Client: What is the target, and where does the binder sit?

Consultant: It is sulfiredoxin from Wallemia. An antibody Fv is modelled against a site made of strands, helical residues and a charged loop. Every structure and binding effect here is computed, not measured.

Client: These are the sequences, numbered sequentially along each chain.

Target: MTTLPNTSVFQASERSDNVHDEEVPMRVINRPFPPELDEAKVERFMRDYEEGDTFTPIEIWRARNAQGQSFYFSFGGCHRYEAAKRLKRETIRSRIVDVPSTTIRAHLGTSSPV

Starting Fv: VH: EVQLVESGGGLVQPGGSLRLSCAASGFTVKSSPIHWVRQAPGKGLEWVAYIISHIDFTSYADSVKGRFTISADTSKNTAYLQMNSLRAEDTAVYYCAREGSSSSGRIGIPSGYFFDYWGQGTLVTVSS VL: DIQMTQSPSSLSASVGDRVTITCRASQSIDDYLAWYQQKPGKAPKLLIYSASTLQSGVPSRFSGSRSGTDFTLTISSLQPEDFATYYCQQSYGNPLTFGQGTKVEIK

Computed backbone of the complex, before any changes:
Amino acid sequence: MTTLPNTSVFQASERSDNVHDEEVPMRVINRPFPPELDEAKVERFMRDYEEGDTFTPIEIWRARNAQGQSFYFSFGGCHRYEAAKRLKRETIRSRIVDVPSTTIRAHLGTSSPV
Amino acid sequence: EVQLVESGGGLVQPGGSLRLSCAASGFTVKSSPIHWVRQAPGKGLEWVAYIISHIDFTSYADSVKGRFTISADTSKNTAYLQMNSLRAEDTAVYYCAREGSSSSGRIGIPSGYFFDYWGQGTLVTVSS
Amino acid sequence: DIQMTQSPSSLSASVGDRVTITCRASQSIDDYLAWYQQKPGKAPKLLIYSASTLQSGVPSRFSGSRSGTDFTLTISSLQPEDFATYYCQQSYGNPLTFGQGTKVEIK
């Protein structure tokens, strides 16, 4: 899987009031594509977590369904995500970017929850 | 001391609406997910909905989707359950509950979905 | 949906008895299970989370264990204040689901 195109995320992030950092519960994050992982890199991130390091937030796309419910998607940051997952962290530091549901549907097609 | 106090229950006709409140103290609704769990008279417990207010995430049981809306006002430290199109089977005591978290920040003991503090409950009766 | 099946539905026991209540999940839920005690007219009270972790302030006579998809709540020596209904709850995934409850009556 390629990393997401930067055009829609860059356009959303150019309006900084739509972008904020939060600790996002990992259980609400949808990662719809299998990661391609370098195990040595994952292990380095796990050690850094245990030493108290703060990482660049992973980018999370937030979209709403027709009922106004928010959904959270991660397409990048697979090594940071995997490291947090293996350490059974409750949350991961995330940069939330609001995107239209049409953007999510373009990536997921009929599997899209939005 | 952590407390949750529900209010807003009462008698309502089928098809009617009611809004429940869950006032929190001793913690912030911004920092902990809040759930609604109901119990029909003489029956067991049924999960209804929850909110993670700092990221505006909500989730609902299929039995209430489209009819109930959970929300929070962090400035009042209060969660709400707006119940529309009420049915006889919605008759229950409604509890709000705080989702607990693992005390082990490094070792991921699963923190989600257990309820360490509950309110006293508020009764909703849907009857003609 | 994950179904949680409790047994027995009710039981009667004497003070001092060892009591066991079981809860079976319809699929694997790892250790994502909580136990609650509910007395008449009161809200549920958390006893155990993560299958076997005792909540702070809960007496040590309560314990939880897991074997595959079967979970057990044990009261090692039943006390008069343990008269209540007990519920298991899977904390693995949405929708969250509870067992049907087990009513424990003191003889």

What forms the starting interface?

Consultant: Mainly two VH loops. In CDR-H2, Ile52, Ile55 and Phe57 cover a patch including target Pro25, Val28 and Tyr72, while Asp56 forms a salt bridge with target Arg64. In CDR-H3, Glu99 and Tyr113 meet target Arg27, and other residues reach target Leu87 and Glu90.

Client: What happens with VH I52V/F57L/G108D?

Consultant: Predicted binding is sharply reduced, and no reliable pose emerges. In the parent, VH Ile52 rests on target Pro25, VH Phe57 on target Val28 and Tyr72, and VH Gly108 shares a backbone hydrogen bond with target Leu87. Smaller hydrophobic residues or the loss of a flexible glycine could be responsible, but the effects cannot be separated.

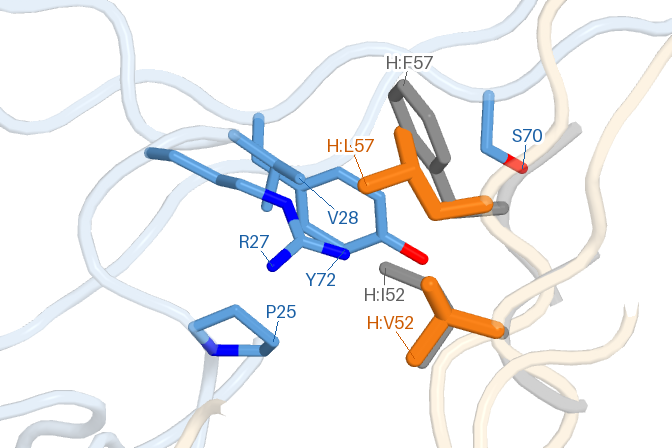
VH F57L and I52V overlaid on the parent's pose near target Pro25, Val28 and Tyr72, with old side chains gray, new ones orange and target residues blue. Each close-up shows one of several predicted models, with close polar atoms joined by dashes; the text goes by what most predictions agree on, which may be fewer bonds.

Client: And VH Y50F?

Consultant: It is a poorer predicted binder. Tyr50 only grazes target Arg27 and Val28. Phenylalanine settles against Arg27, but VH Ser111 stops packing against target Glu90. The missing hydroxyl may matter, although the contacts do not show how.

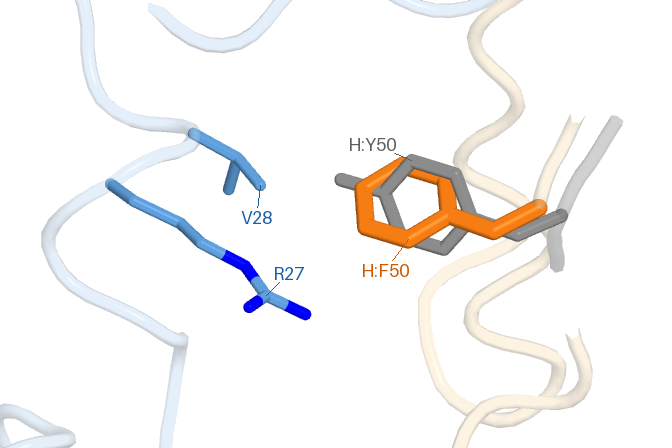
VH Y50F with target Arg27 and Val28.

Client: How does VH D56N fare?

Consultant: Computed binding drops steeply, leaving no dependable pose. Asp56 pairs with target Arg64 and makes a backbone hydrogen bond with target Ser70. Asparagine is similar in size but neutral, which suggests that the negative charge anchors this loop.

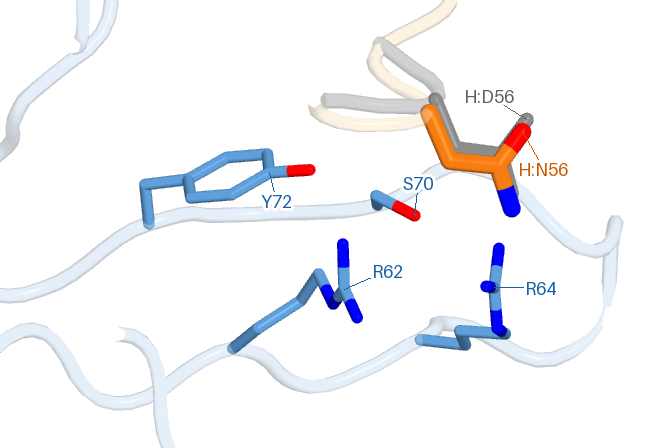
VH D56N with target Arg62, Arg64, Ser70 and Tyr72.

Client: What about VH Y50M?

Consultant: This is computed to be unfavorable. Tyrosine's light touch on target Arg27 and Val28 gives way to no consistent contact. Since phenylalanine also falls short, the position seems to prefer the ring and hydroxyl together.

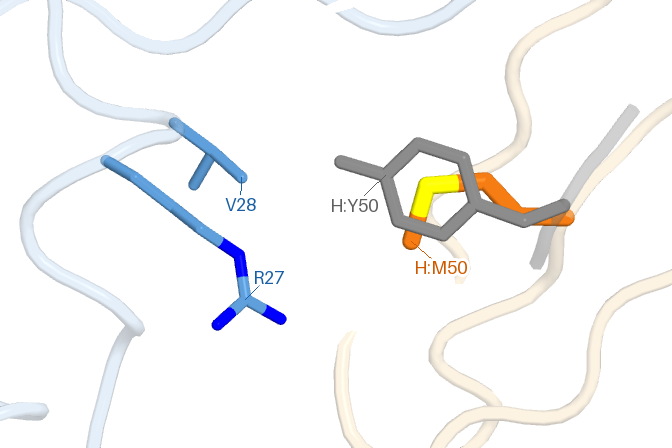
VH Y50M with target Arg27 and Val28.

Client: What does VH S111Q do?

Consultant: Predicted binding is essentially unchanged, so the parent stays. Serine both hydrogen-bonds to target Glu90 and packs against it, whereas glutamine keeps only the packing. That hydrogen bond appears dispensable.

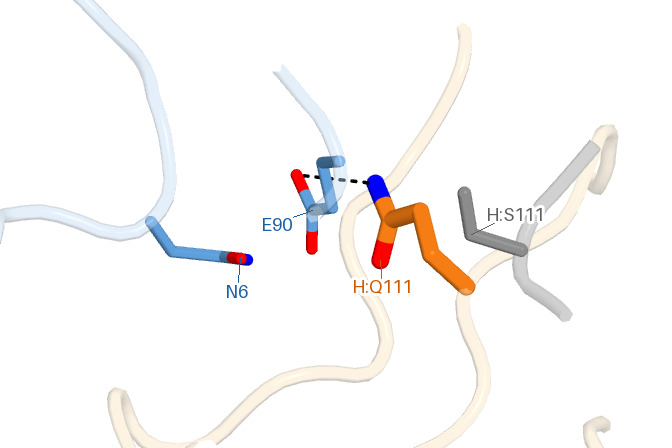
VH S111Q with target Asn6 and Glu90.

Client: How about VH I107G/P110L with VL L96F?

Consultant: The modelled interface improves, and this candidate becomes the parent. VH Pro110 has no stable contact, but leucine there packs against target Glu90 and forms a backbone hydrogen bond with target Lys88. Unlike proline, it has a backbone NH to offer, which may help. At VH 107, a faint contact with target Leu87 shifts to Arg89 and Thr91, and VL Phe96 newly brushes target Arg27.

Elsewhere, VH Tyr50 gains packing on target Arg27, and VH Ile55 on target Pro25 and Val28, while VH Ser111 lets go of target Glu90. No single mutation can take the credit.

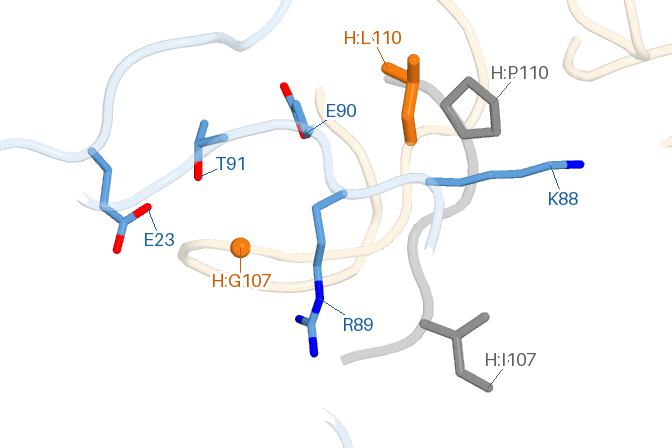
VH I107G and P110L, with the old binder overlaid on the new pose, near target Lys88, Arg89, Glu90 and Thr91.

Client: What comes of VH Y113W?

Consultant: Computed binding goes down a long way. Tyrosine lies against target Arg27, while tryptophan hardly reaches it. VH Tyr50 also loses its packing on Arg27, and VH Ile55 on target Val28, although VH Tyr60 gains contact with target Gln69. The larger ring probably fits poorly and unsettles its neighbors.

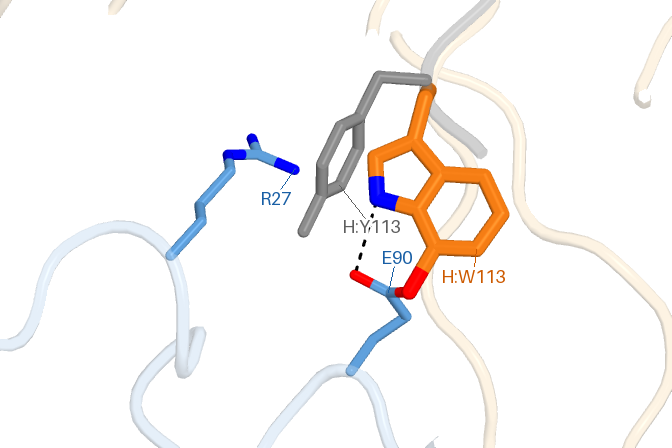
VH Y113W with target Arg27 and Glu90.

Client: And VH I55G/Y113F with VL Y32W?

Consultant: The modelled interface deteriorates, and the pose moves. VH Ile55 covers target Pro25 and Val28 and makes a backbone hydrogen bond with target Tyr72, whereas glycine merely skims Tyr72. VH Phe113 retains the packing on target Arg27, and VL Trp32 presses on target Lys88 more fully than tyrosine does. VH Tyr50 and Phe57 pick up contacts too. Losing the isoleucine is a plausible cause, but it is not isolated.

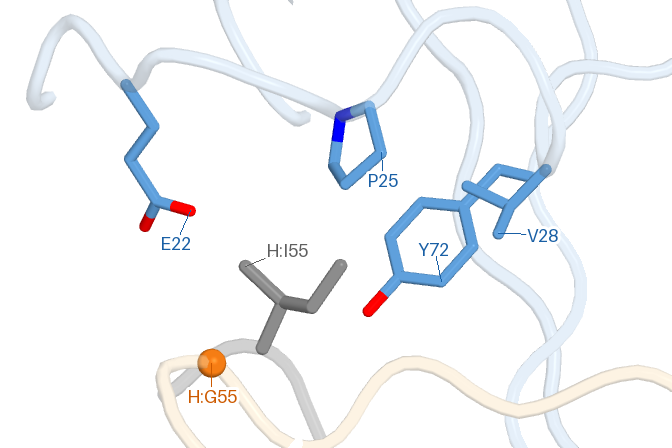
VH I55G with target Glu22, Pro25, Val28 and Tyr72.

Client: What about VH L110R with VL D30W/Y32K?

Consultant: This is a far poorer predicted binder, with no trustworthy pose. In the parent, VH Leu110 contacts target Lys88 and Glu90, while VL Asp30 forms a salt bridge with Lys88 and VL Tyr32 just touches it. Removing that acid and adding two positive charges may repel the lysine, though the individual effects are unknown.

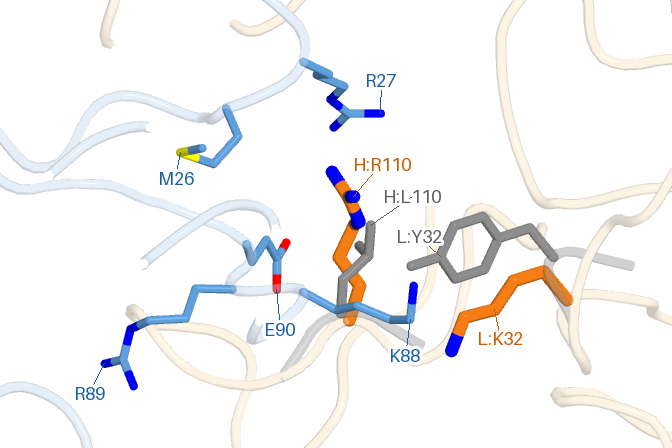
VH L110R and VL Y32K with target Arg27, Lys88, Arg89 and Glu90.

Client: How does VH H54R turn out?

Consultant: Predicted binding is improved, and the mutation is carried forward. In this parent, histidine makes only slight contact with target Glu23. Arginine forms a salt bridge with target Glu22 and a hydrogen bond to the Glu23 backbone. Its length and positive charge appear to suit this acidic strand.

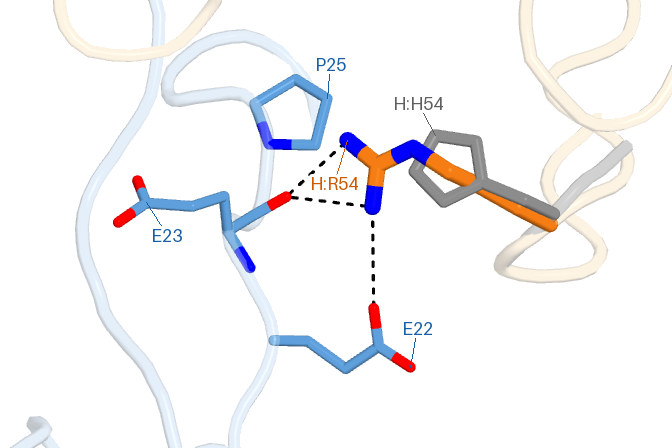
VH H54R with target Glu22, Glu23 and Pro25.

Client: What happens with VH I109R?

Consultant: Computed binding goes up, making this the parent. Isoleucine only brushes target Leu87, Lys88 and Arg89. Arginine packs against Lys88, despite their like charges. VH Tyr50 gains a hydrogen bond to target Arg27. At target Glu90, VH Ser101 gains a hydrogen bond and VH Tyr113 gains packing, while VH Gly108 loses a backbone bond. The benefit may come from the packing and these nearby adjustments.

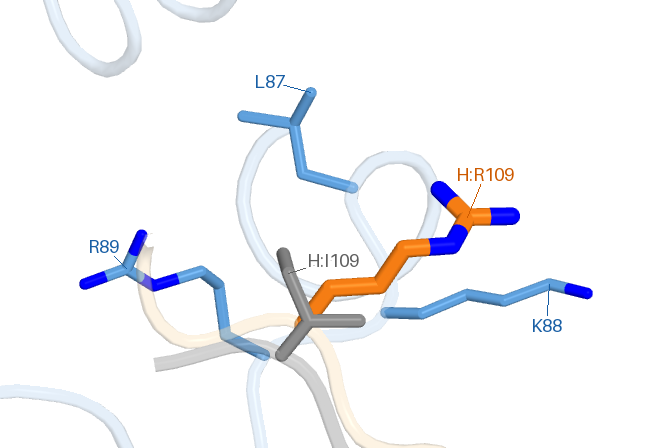
VH I109R with target Leu87, Lys88 and Arg89.

Client: And VH P33R?

Consultant: It is computed to be strongly unfavorable. Proline, in CDR-H1, scarcely contacts target Arg27. Arginine reaches target Pro25 and forms a salt bridge with target Glu90, but brings positive charge close to Arg27. VH Ile55 loses its packing on Pro25, and VH Ser101 its bond to Glu90. Repulsion and displaced contacts probably outweigh the new bridge.

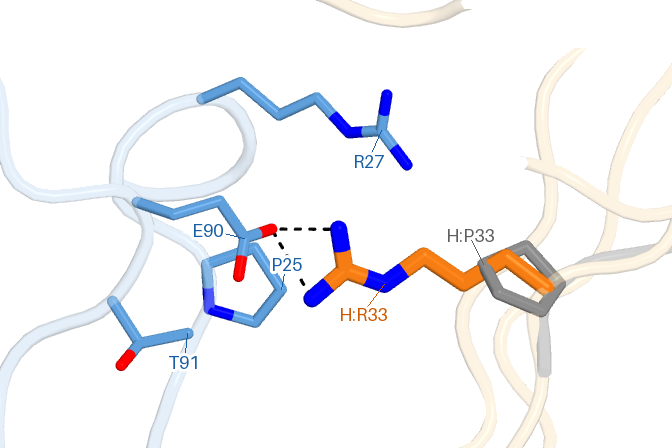
VH P33R with target Pro25, Arg27, Glu90 and Thr91.

Client: What does VH D56T/G108A/Y113Q do?

Consultant: The modelled interface deteriorates greatly. Thr56 loses the salt bridge with target Arg64 and the bond with target Ser70, leaving only glancing contacts. Ala108 adds a backbone bond with target Glu90, which glycine only grazes. Gln113 keeps tyrosine's packing on target Arg27 but not on Glu90. VH Leu110 gains packing on target Lys88, while VH Ser101 loses its Glu90 bond. The result fits a need for charge at VH 56, though all three mutations may contribute.

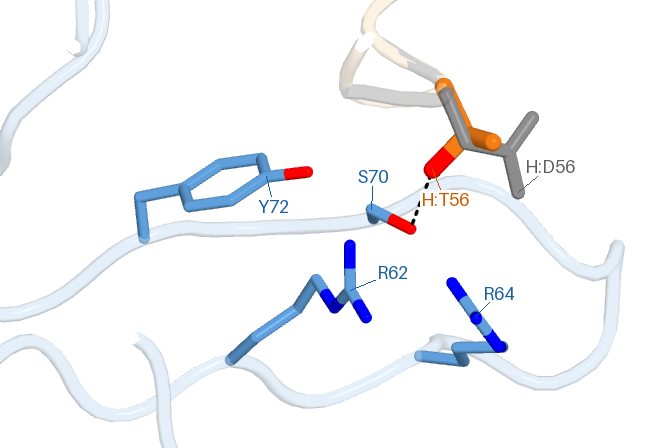
VH D56T with target Arg62, Arg64, Ser70 and Tyr72.

Client: What about VH Y113N?

Consultant: Predicted binding is much reduced. Tyrosine spans target Arg27 and Glu90, whereas asparagine reaches only Arg27. VH Tyr50 also loses packing on Arg27, and hydrogen bonds disappear from VH Thr58 to target Gln69 and from VH Ser101 to Glu90. Taken with the tryptophan result, this suggests that a ring of tyrosine's size fits best.

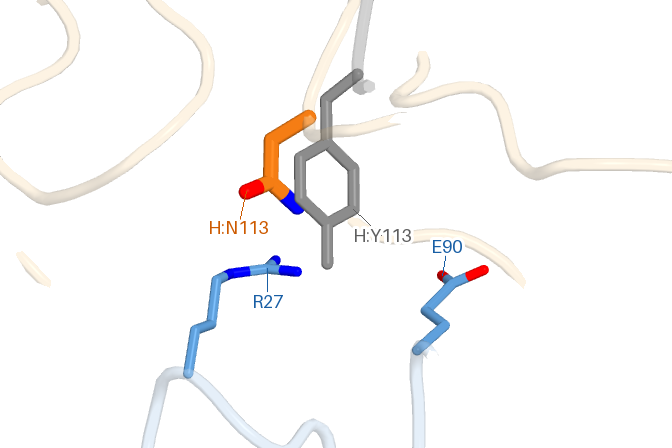
VH Y113N with target Arg27 and Glu90.

Client: Which design is best overall?

Consultant: The one carrying VH H54R/I107G/I109R/P110L and VL L96F. It is a far better predicted binder than the start, with a confidently modelled interface.

Final Fv: VH: EVQLVESGGGLVQPGGSLRLSCAASGFTVKSSPIHWVRQAPGKGLEWVAYIISRIDFTSYADSVKGRFTISADTSKNTAYLQMNSLRAEDTAVYYCAREGSSSSGRGGRLSGYFFDYWGQGTLVTVSS VL: DIQMTQSPSSLSASVGDRVTITCRASQSIDDYLAWYQQKPGKAPKLLIYSASTLQSGVPSRFSGSRSGTDFTLTISSLQPEDFATYYCQQSYGNPFTFGQGTKVEIK

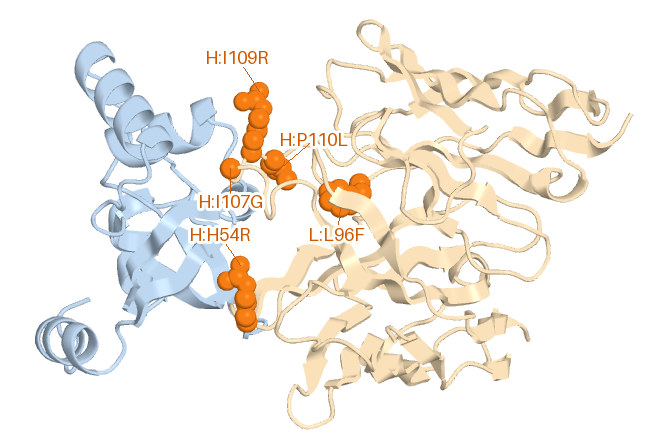
The whole final complex, with the target pale blue, the binder pale orange and side chains that differ from the start as orange spheres.

Client: So what does this target want from a binder?

Consultant: In CDR-H2, the predictions favor matched charges around a hydrophobic center: VH Arg54 for target Glu22, VH Asp56 for target Arg64, and VH Ile55 and Phe57 over target Pro25, Val28 and Tyr72. The hydrophobic pair's importance is inferred from contacts and combined mutations.

At target Arg27, they favor tyrosines at VH 50 and 113, alongside the salt bridge from VH Glu99. Along the target's Lys88 to Glu90 loop, they favor VH Arg109 for packing. The best model also has VH Leu110 bonding to that loop's backbone, VH Ser101 and Ser103 bonding to Glu90, and VL Asp30 pairing with Lys88.

They argue against neutralizing VH Asp56, replacing either tyrosine, or placing arginine at VH 33, where even a new salt bridge comes with much weaker predicted binding.